# Reading a two-helix binder against a DUF2947 domain-containing protein

## The starting design and how it sits

The target is a DUF2947 domain-containing protein from Oleispira, and the sequence shown may be only one domain of it.

Target sequence: MKYLKLEDFDRAWIFRHKDLPLTDELKAAIKPYSEAVSNQLWSQYISQQAGHPSQFGTGDWPARNSAWQEKASWQDAWDSESNAMPELILEHLDWDDNTNVLFFYDSDRVVETSWKVFKQSWKNFLFFDDGPILLGKKRKQAVQFLQSGDFAIGQLPNK

The binder is a 65-residue minibinder.

Starting design: SEIEEQVENFLRFYKRFLKLYGVYERMSPEELSDQLKEDLADLVEYFLMKKREFLIKYNALKAKQ

Computed backbone of the complex, before any changes:
Amino acid sequence: MKYLKLEDFDRAWIFRHKDLPLTDELKAAIKPYSEAVSNQLWSQYISQQAGHPSQFGTGDWPARNSAWQEKASWQDAWDSESNAMPELILEHLDWDDNTNVLFFYDSDRVVETSWKVFKQSWKNFLFFDDGPILLGKKRKQAVQFLQSGDFAIGQLPNK
Amino acid sequence: SEIEEQVENFLRFYKRFLKLYGVYERMSPEELSDQLKEDLADLVEYFLMKKREFLIKYNALKAKQ
């Protein structure tokens, strides 16, 4: 009801890829929201007008340059043999491991997990690279991953 | 240029797709479960969608030259 089973998520195949294997324990911690709850979270945290990052326009906080502090490459780290996320992201998101995180693909697809699990599975999440946004529950920091191969670190607006 | 940016974005995606697709090519028939065959079909469908989107954008930009 609130969550889909992972196997019922239409993007679940990204978490089964053998070159990026996840244990059953890790997969059990990856919790896609239902479409209805995803819509609510998207409207609450991302945009009331756009349904996908490619549609952000005037009035959407992720379209504001002031939301974003710095950019660097996520693609270089993704291409490396190490599973480590870029250091700039790890410094910006100074969350403890049990922080609940939300990964916003679009208005219909929001996925919850822990920061610990996200750090071990981030390459799987980025099979879809069309502007997804990472937020922490009750946190101000934001990261957006761009199809250019760069990410931006920033913050939710204070309002 | 905007054309060069779109080409570079697609090429980055294409390299990633080839890496992901290669896993399935290396699997024996016994390793390809029904679920993995569906996963491969989903990966290919996503690639074709991204290719179509790129070609539409590329052609629109070329027509403006």

Both the structures and the outcomes described here are a prediction model's view of the interface, not laboratory measurements.

Two binder helices carry the contacts. Helix 1 runs past the target's W74–D79 helix and the H17–L20 loop. Its R16 lay against W74 and W78, hydrogen-bonded to Q75 and formed a salt bridge with D129, while L20, V23 and Y24 gathered around H17. Helix 2 covered target W13 with D39, D42, L43 and Y46. D39 also paired with target R16, and K50 paired with D129 and D130. Both chains have an R16, so each mention below says which is meant.

Each variant was compared with the parent, the best design so far.

## The connecting loop and the outer side of helix 1

The first edit was M27L, in the loop between the helices. In this binder, M27L was predicted not to alter binding, and the parent stayed as it was. Methionine had rested against target K18, and leucine did the same. Both are uncharged, greasy side chains of similar size, which probably explains the tie.

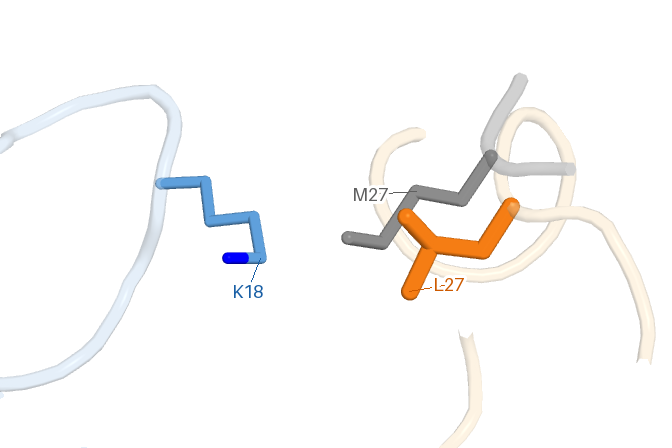
Close-up of M27L beside target K18, with the old side chain in gray, the new one in orange and the target's residues in blue. Each close-up shows one of several predicted models, with close polar atoms joined by dashes; the text goes by what most predictions agree on, which may be fewer bonds.

Next came K19N, on helix 1. This variant was computed to be neutral for binding, so the parent was kept. The lysine had made only faint contact with target D19, W78 and D79, and the asparagine kept just a trace of the contact with D19. With so little contact to begin with, losing the positive charge here probably cost little.

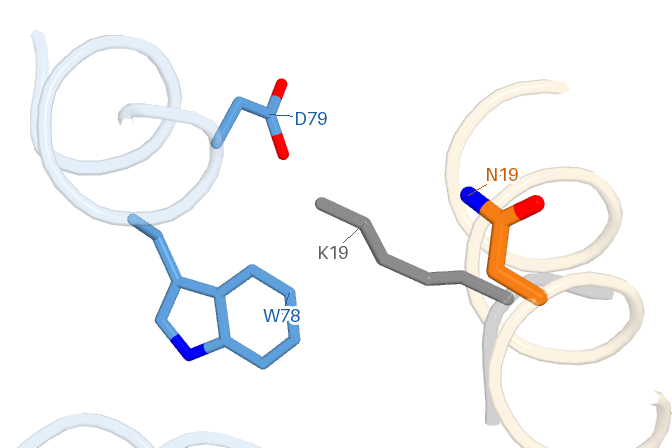
Close-up of K19N near target W78 and D79.

## Helix 2 over W13 and R16

D39N replaced an acid on helix 2 with its neutral, similarly sized amide. The binder's predicted hold on the target became much looser, and the edit was dropped. D39 had touched W13 and formed a salt bridge with target R16. The variant gave no pose reliable enough to read new contacts from, but the change in charge suggests that losing the pairing with R16 mattered.

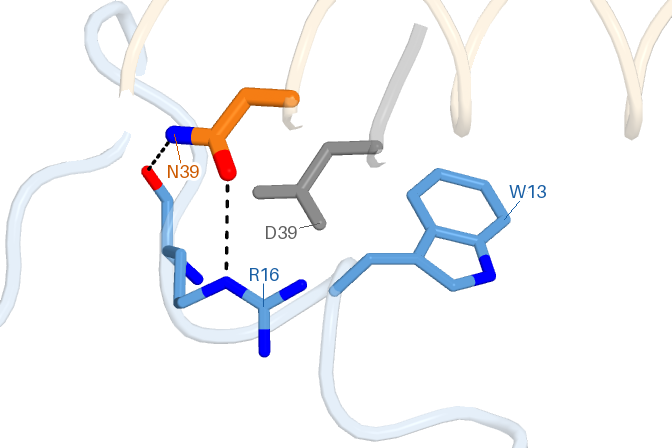
Close-up of D39N at target W13 and R16.

D42N made the same kind of swap one helical turn further along. The thing to know about D42N is that it was predicted to strengthen the interaction with the target, and N42 was carried forward into a new parent. Both side chains lay against W13. Unlike D39, D42 had no positively charged target partner, so a neutral side chain may simply suit the aromatic ring better than a charged one.

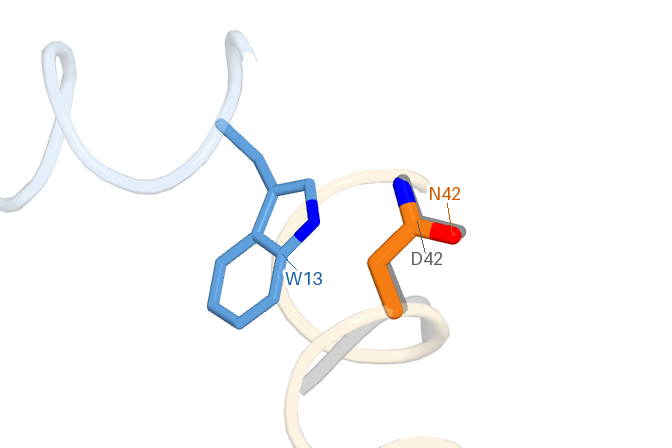
Close-up of D42N against target W13.

L40S sat between those two positions. In this binder, L40S was predicted to boost binding by a large margin, and S40 joined N42 in the parent. Neither leucine nor serine made steady contact with the target. Binder R26 did gain a salt bridge with target D19, a pairing also seen in the starting design, but the contacts alone don't account for so large a gain.

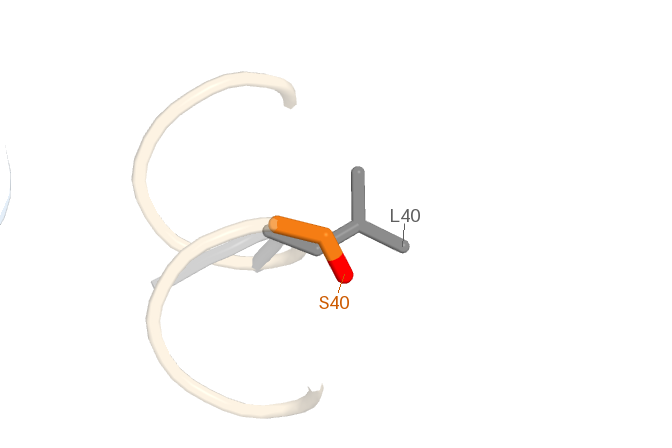
Close-up of L40S, where no target residue is close enough to be drawn.

L43N put an amide in place of another leucine on helix 2. The variant was predicted to be destabilizing for binding, and it was not kept. N43 still touched W13, but binder Y46 lost its own contact with W13 and its hydrogen bond to the backbone of F127, while V23 picked up contact with K18. Leucine's greasy side chain is probably a better match for W13 than a polar amide. At position 42, by contrast, the asparagine had replaced a charge.

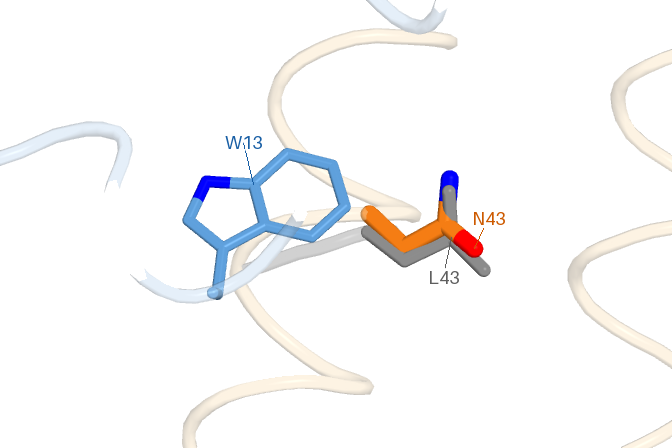
Close-up of L43N against target W13.

D39M returned to the acid facing target R16. The modelled hold on the target was much looser, and the parent was unchanged. Again the prediction offered no trustworthy placement for the new side chain. Methionine is large enough to cover W13, yet it can't replace the negative charge that paired with R16.

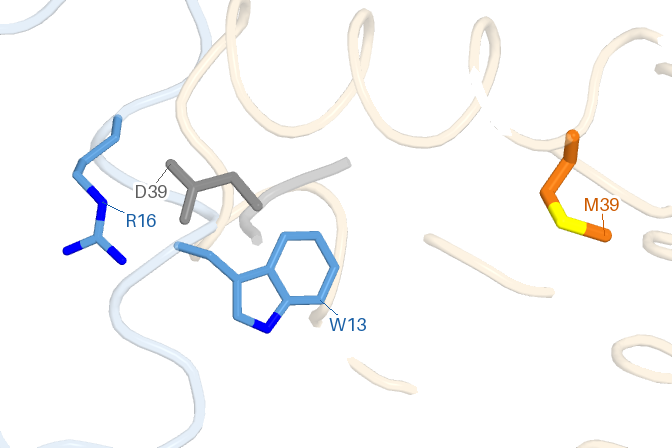
Close-up of D39M, laid onto the earlier design's pose, with target W13 and R16.

## Both helices around H17 and R16

Y24T, on helix 1, exchanged an aromatic side chain for a small one. The thing to know about Y24T is that it was predicted to weaken the interaction with the target severely, so Y24 stayed. Tyrosine had lain against H17, and threonine made no steady contact. Binder R12 also lost its contact with Q75. The likeliest reason is size: threonine is too small to fill tyrosine's place beside H17.

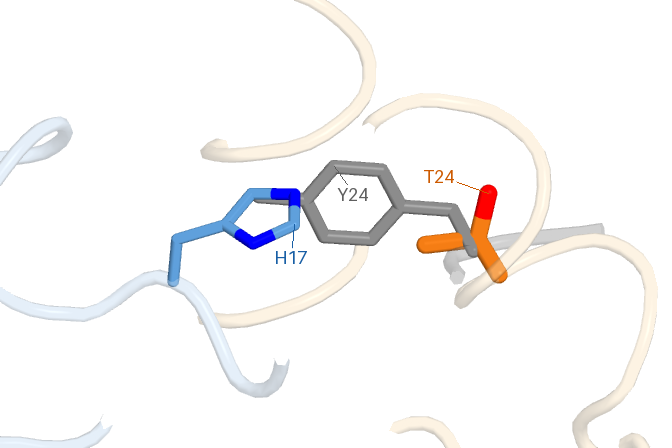
Close-up of Y24T beside target H17.

Q35D, near the start of helix 2, brought in an acid close to target R16. In this binder, Q35D was predicted to reduce binding sharply, and it was set aside. Glutamine had rested against R16, while aspartate made no steady contact with the target. Opposite charges might have been expected to help, but the shorter side chain probably did not reach far enough.

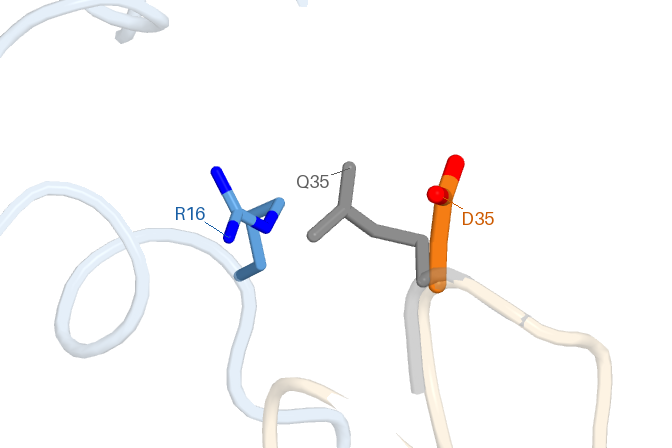
Close-up of Q35D near target R16.

D39F tried an aromatic side chain at position 39. The variant was computed to be strongly destabilizing for binding, and D39 was retained. The phenylalanine could not be placed with confidence, so its contacts say little. What it shares with the asparagine and methionine variants is the loss of the negative charge facing target R16.

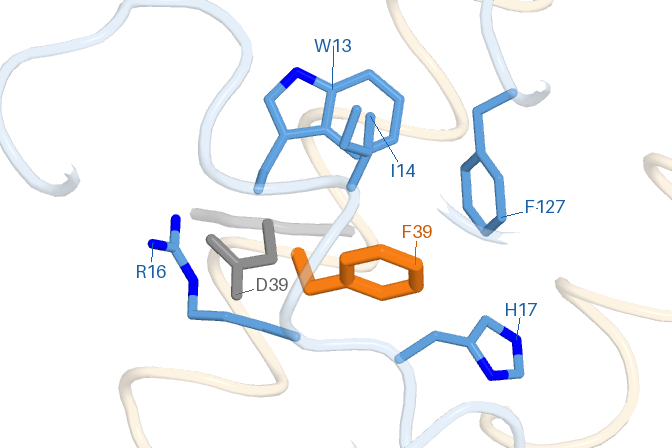
Close-up of D39F with target W13, I14, R16, H17 and F127.

L20T changed a central helix 1 residue. The binder's predicted grip became much looser, and the parent stood. L20 had touched H17, W78 and F127, and its backbone had hydrogen-bonded to H17. T20 kept contact with H17 and F127 but lost W78 and that backbone bond, and Y46 lost its hydrogen bond to the backbone of F127. A smaller, more polar side chain probably fills this greasy spot less well.

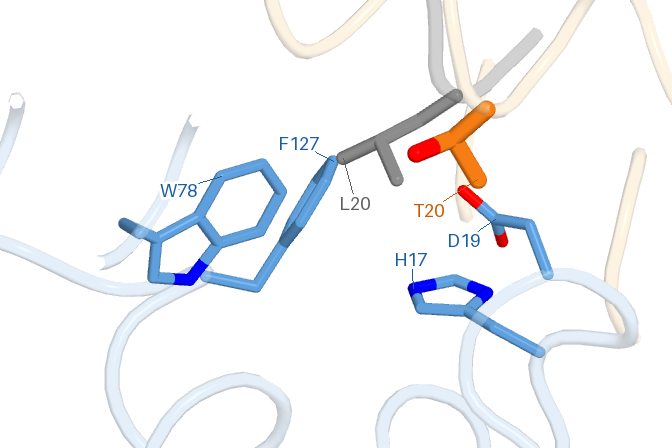
Close-up of L20T with target H17, D19, W78 and F127.

## The charged contacts at D129 and R16

K50L removed a positive charge from helix 2. The thing to know about K50L is that it was predicted to weaken the interaction with the target by a wide margin, and the lysine remained. K50 had formed a salt bridge with D129. The leucine variant yielded no dependable pose, but an uncharged side chain can't make that pairing, and D130 sits next door as a second negative charge.

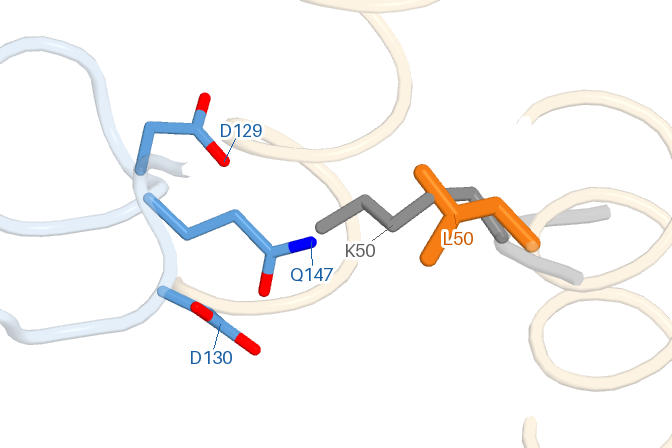
Close-up of K50L, laid onto the earlier design's pose, with target D129, D130 and Q147.

D39T placed a small, neutral side chain opposite target R16. In this binder, D39T was predicted to reduce binding greatly, so the aspartate was kept once more. Threonine made only slight contact with W13, R16 and H17. V23 and Y24 gained contacts with K18, but R12 lost Q75 and R26 lost its salt bridge with D19. Losing the charge is again the simplest explanation.

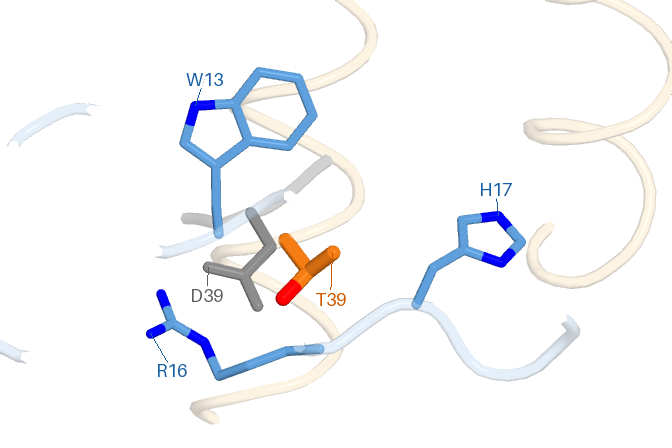
Close-up of D39T with target W13, R16 and H17.

## Helix 1 along W74, W78 and D129

R16K, on the binder, swapped one positively charged side chain for another. The variant was predicted to be stabilizing for binding, and K16 became part of the parent. Lysine kept the contact with W78, the hydrogen bonds to the backbone of L126 and F127, and the salt bridge with D129. Nearby, R12 gave up S148 and instead engaged W74, Q75 and D129. Those new R12 contacts may be the source of the gain, since K16 itself did much what the arginine had done.

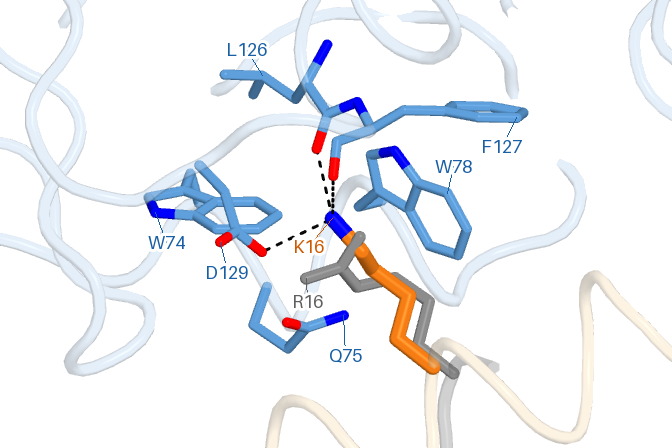
Close-up of binder R16K with target W74, Q75, W78, L126, F127 and D129.

K16L then took the charge away from the same position. The modelled hold on the target was much looser, and K16 stayed. Leucine still lay against W78, but the backbone hydrogen bonds and the salt bridge with D129 were gone. N9 gained contact with S148, which evidently did not compensate. Greasy contact alone seems not to be enough here.

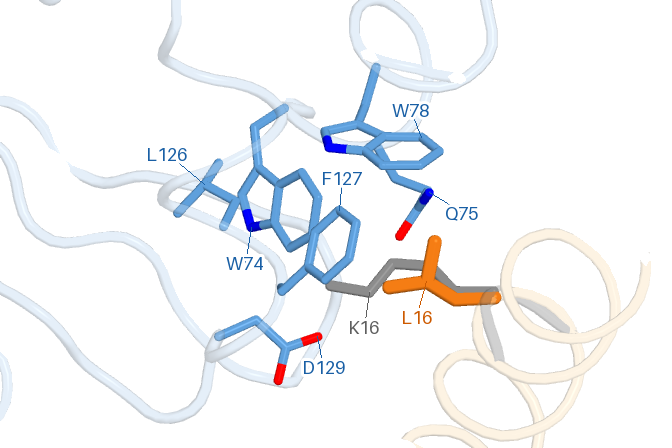
Close-up of K16L with target W74, Q75, W78, L126, F127 and D129.

Y46L was an edit on helix 2. The thing to know about Y46L is that it was predicted to leave the interaction with the target alone, and the parent was unchanged. Leucine held on to W13 and F128 but lost F127, both the side-chain contact and the hydrogen bond to its backbone. Those F127 contacts therefore look dispensable, perhaps because a greasy side chain against W13 and F128 does most of the work.

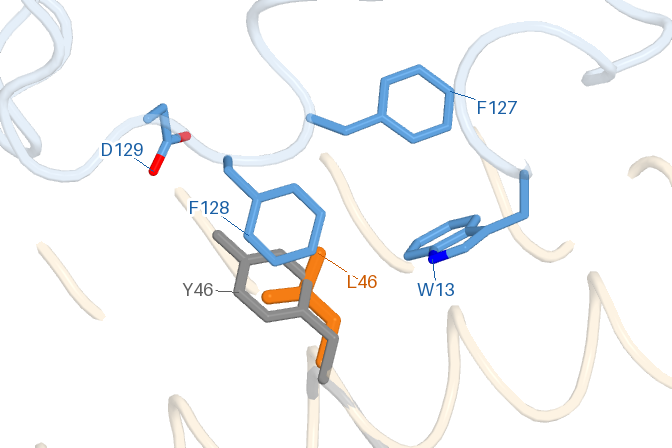
Close-up of Y46L with target W13, F127, F128 and D129.

R12Y replaced helix 1's other arginine in this region with an aromatic side chain. In this binder, R12Y was predicted to reduce binding severely, and R12 was kept. The arginine had touched W74, Q75, Q147 and G149, hydrogen-bonded to Q75 and the backbone of Q147, and paired with D129. Tyrosine kept only Q75 and added a hydrogen bond to D79. An uncharged side chain can't replace the salt bridge, which probably accounts for part of the loss.

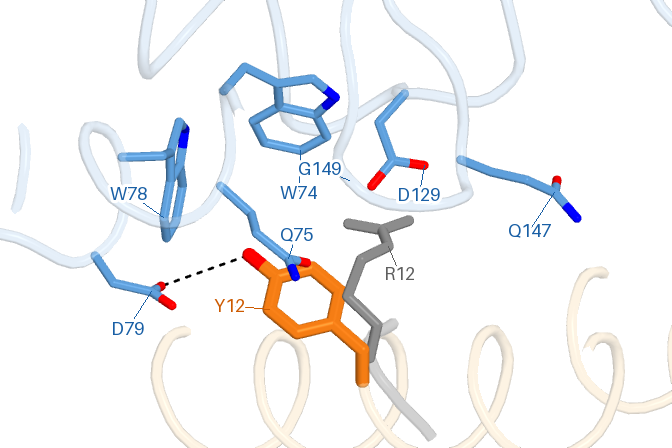
Close-up of R12Y with target W74, Q75, W78, D79, D129, Q147 and G149.

## The best design

The best design carries D42N + L40S + R16K and is predicted to bind far better than the starting design.

Best design: SEIEEQVENFLRFYKKFLKLYGVYERMSPEELSDQLKEDSANLVEYFLMKKREFLIKYNALKAKQ

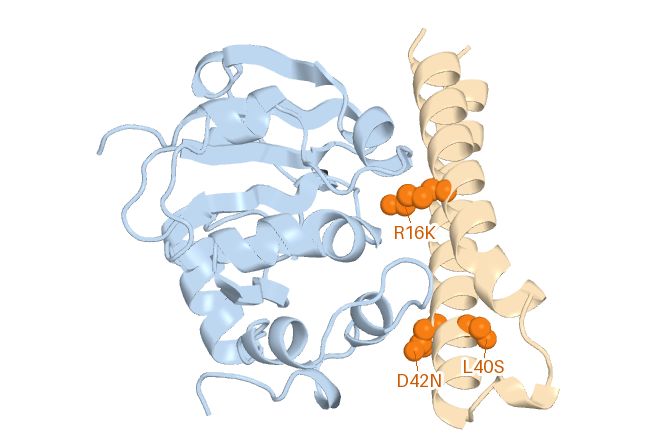
The whole complex, with the target in pale blue, the binder in pale orange and the side chains that differ from the start as orange spheres.

## What this target wants from a binder

The predictions favor matching the target's charges first. Opposite target R16, position 39 needs aspartate: asparagine, methionine, phenylalanine and threonine all did far worse. Facing D129 and D130, the predictions favor positive charge at positions 12, 16 and 50. At 16, lysine was preferred to arginine, and leucine was poor. Positions 12 and 50 were each tested with only one uncharged replacement.

Around those charges, the predictions favor greasy or aromatic cover. Leucine at 20 suits H17, W78 and F127, tyrosine at 24 suits H17, and leucine at 43 suits W13. Polar replacements lost ground at all three, though each position saw only one. Asparagine was preferred to aspartate at 42, and glutamine to aspartate at 35, so an added acid is not automatically useful, even near target R16. Serine at 40 was strongly favored for reasons the contacts leave open.

Positions 19, 27 and 46 tolerated the single edit tried at each, which makes them reasonable places to explore. The choices to avoid are neutral side chains where a salt bridge forms, and small or polar ones where leucine or tyrosine covers the target's rings.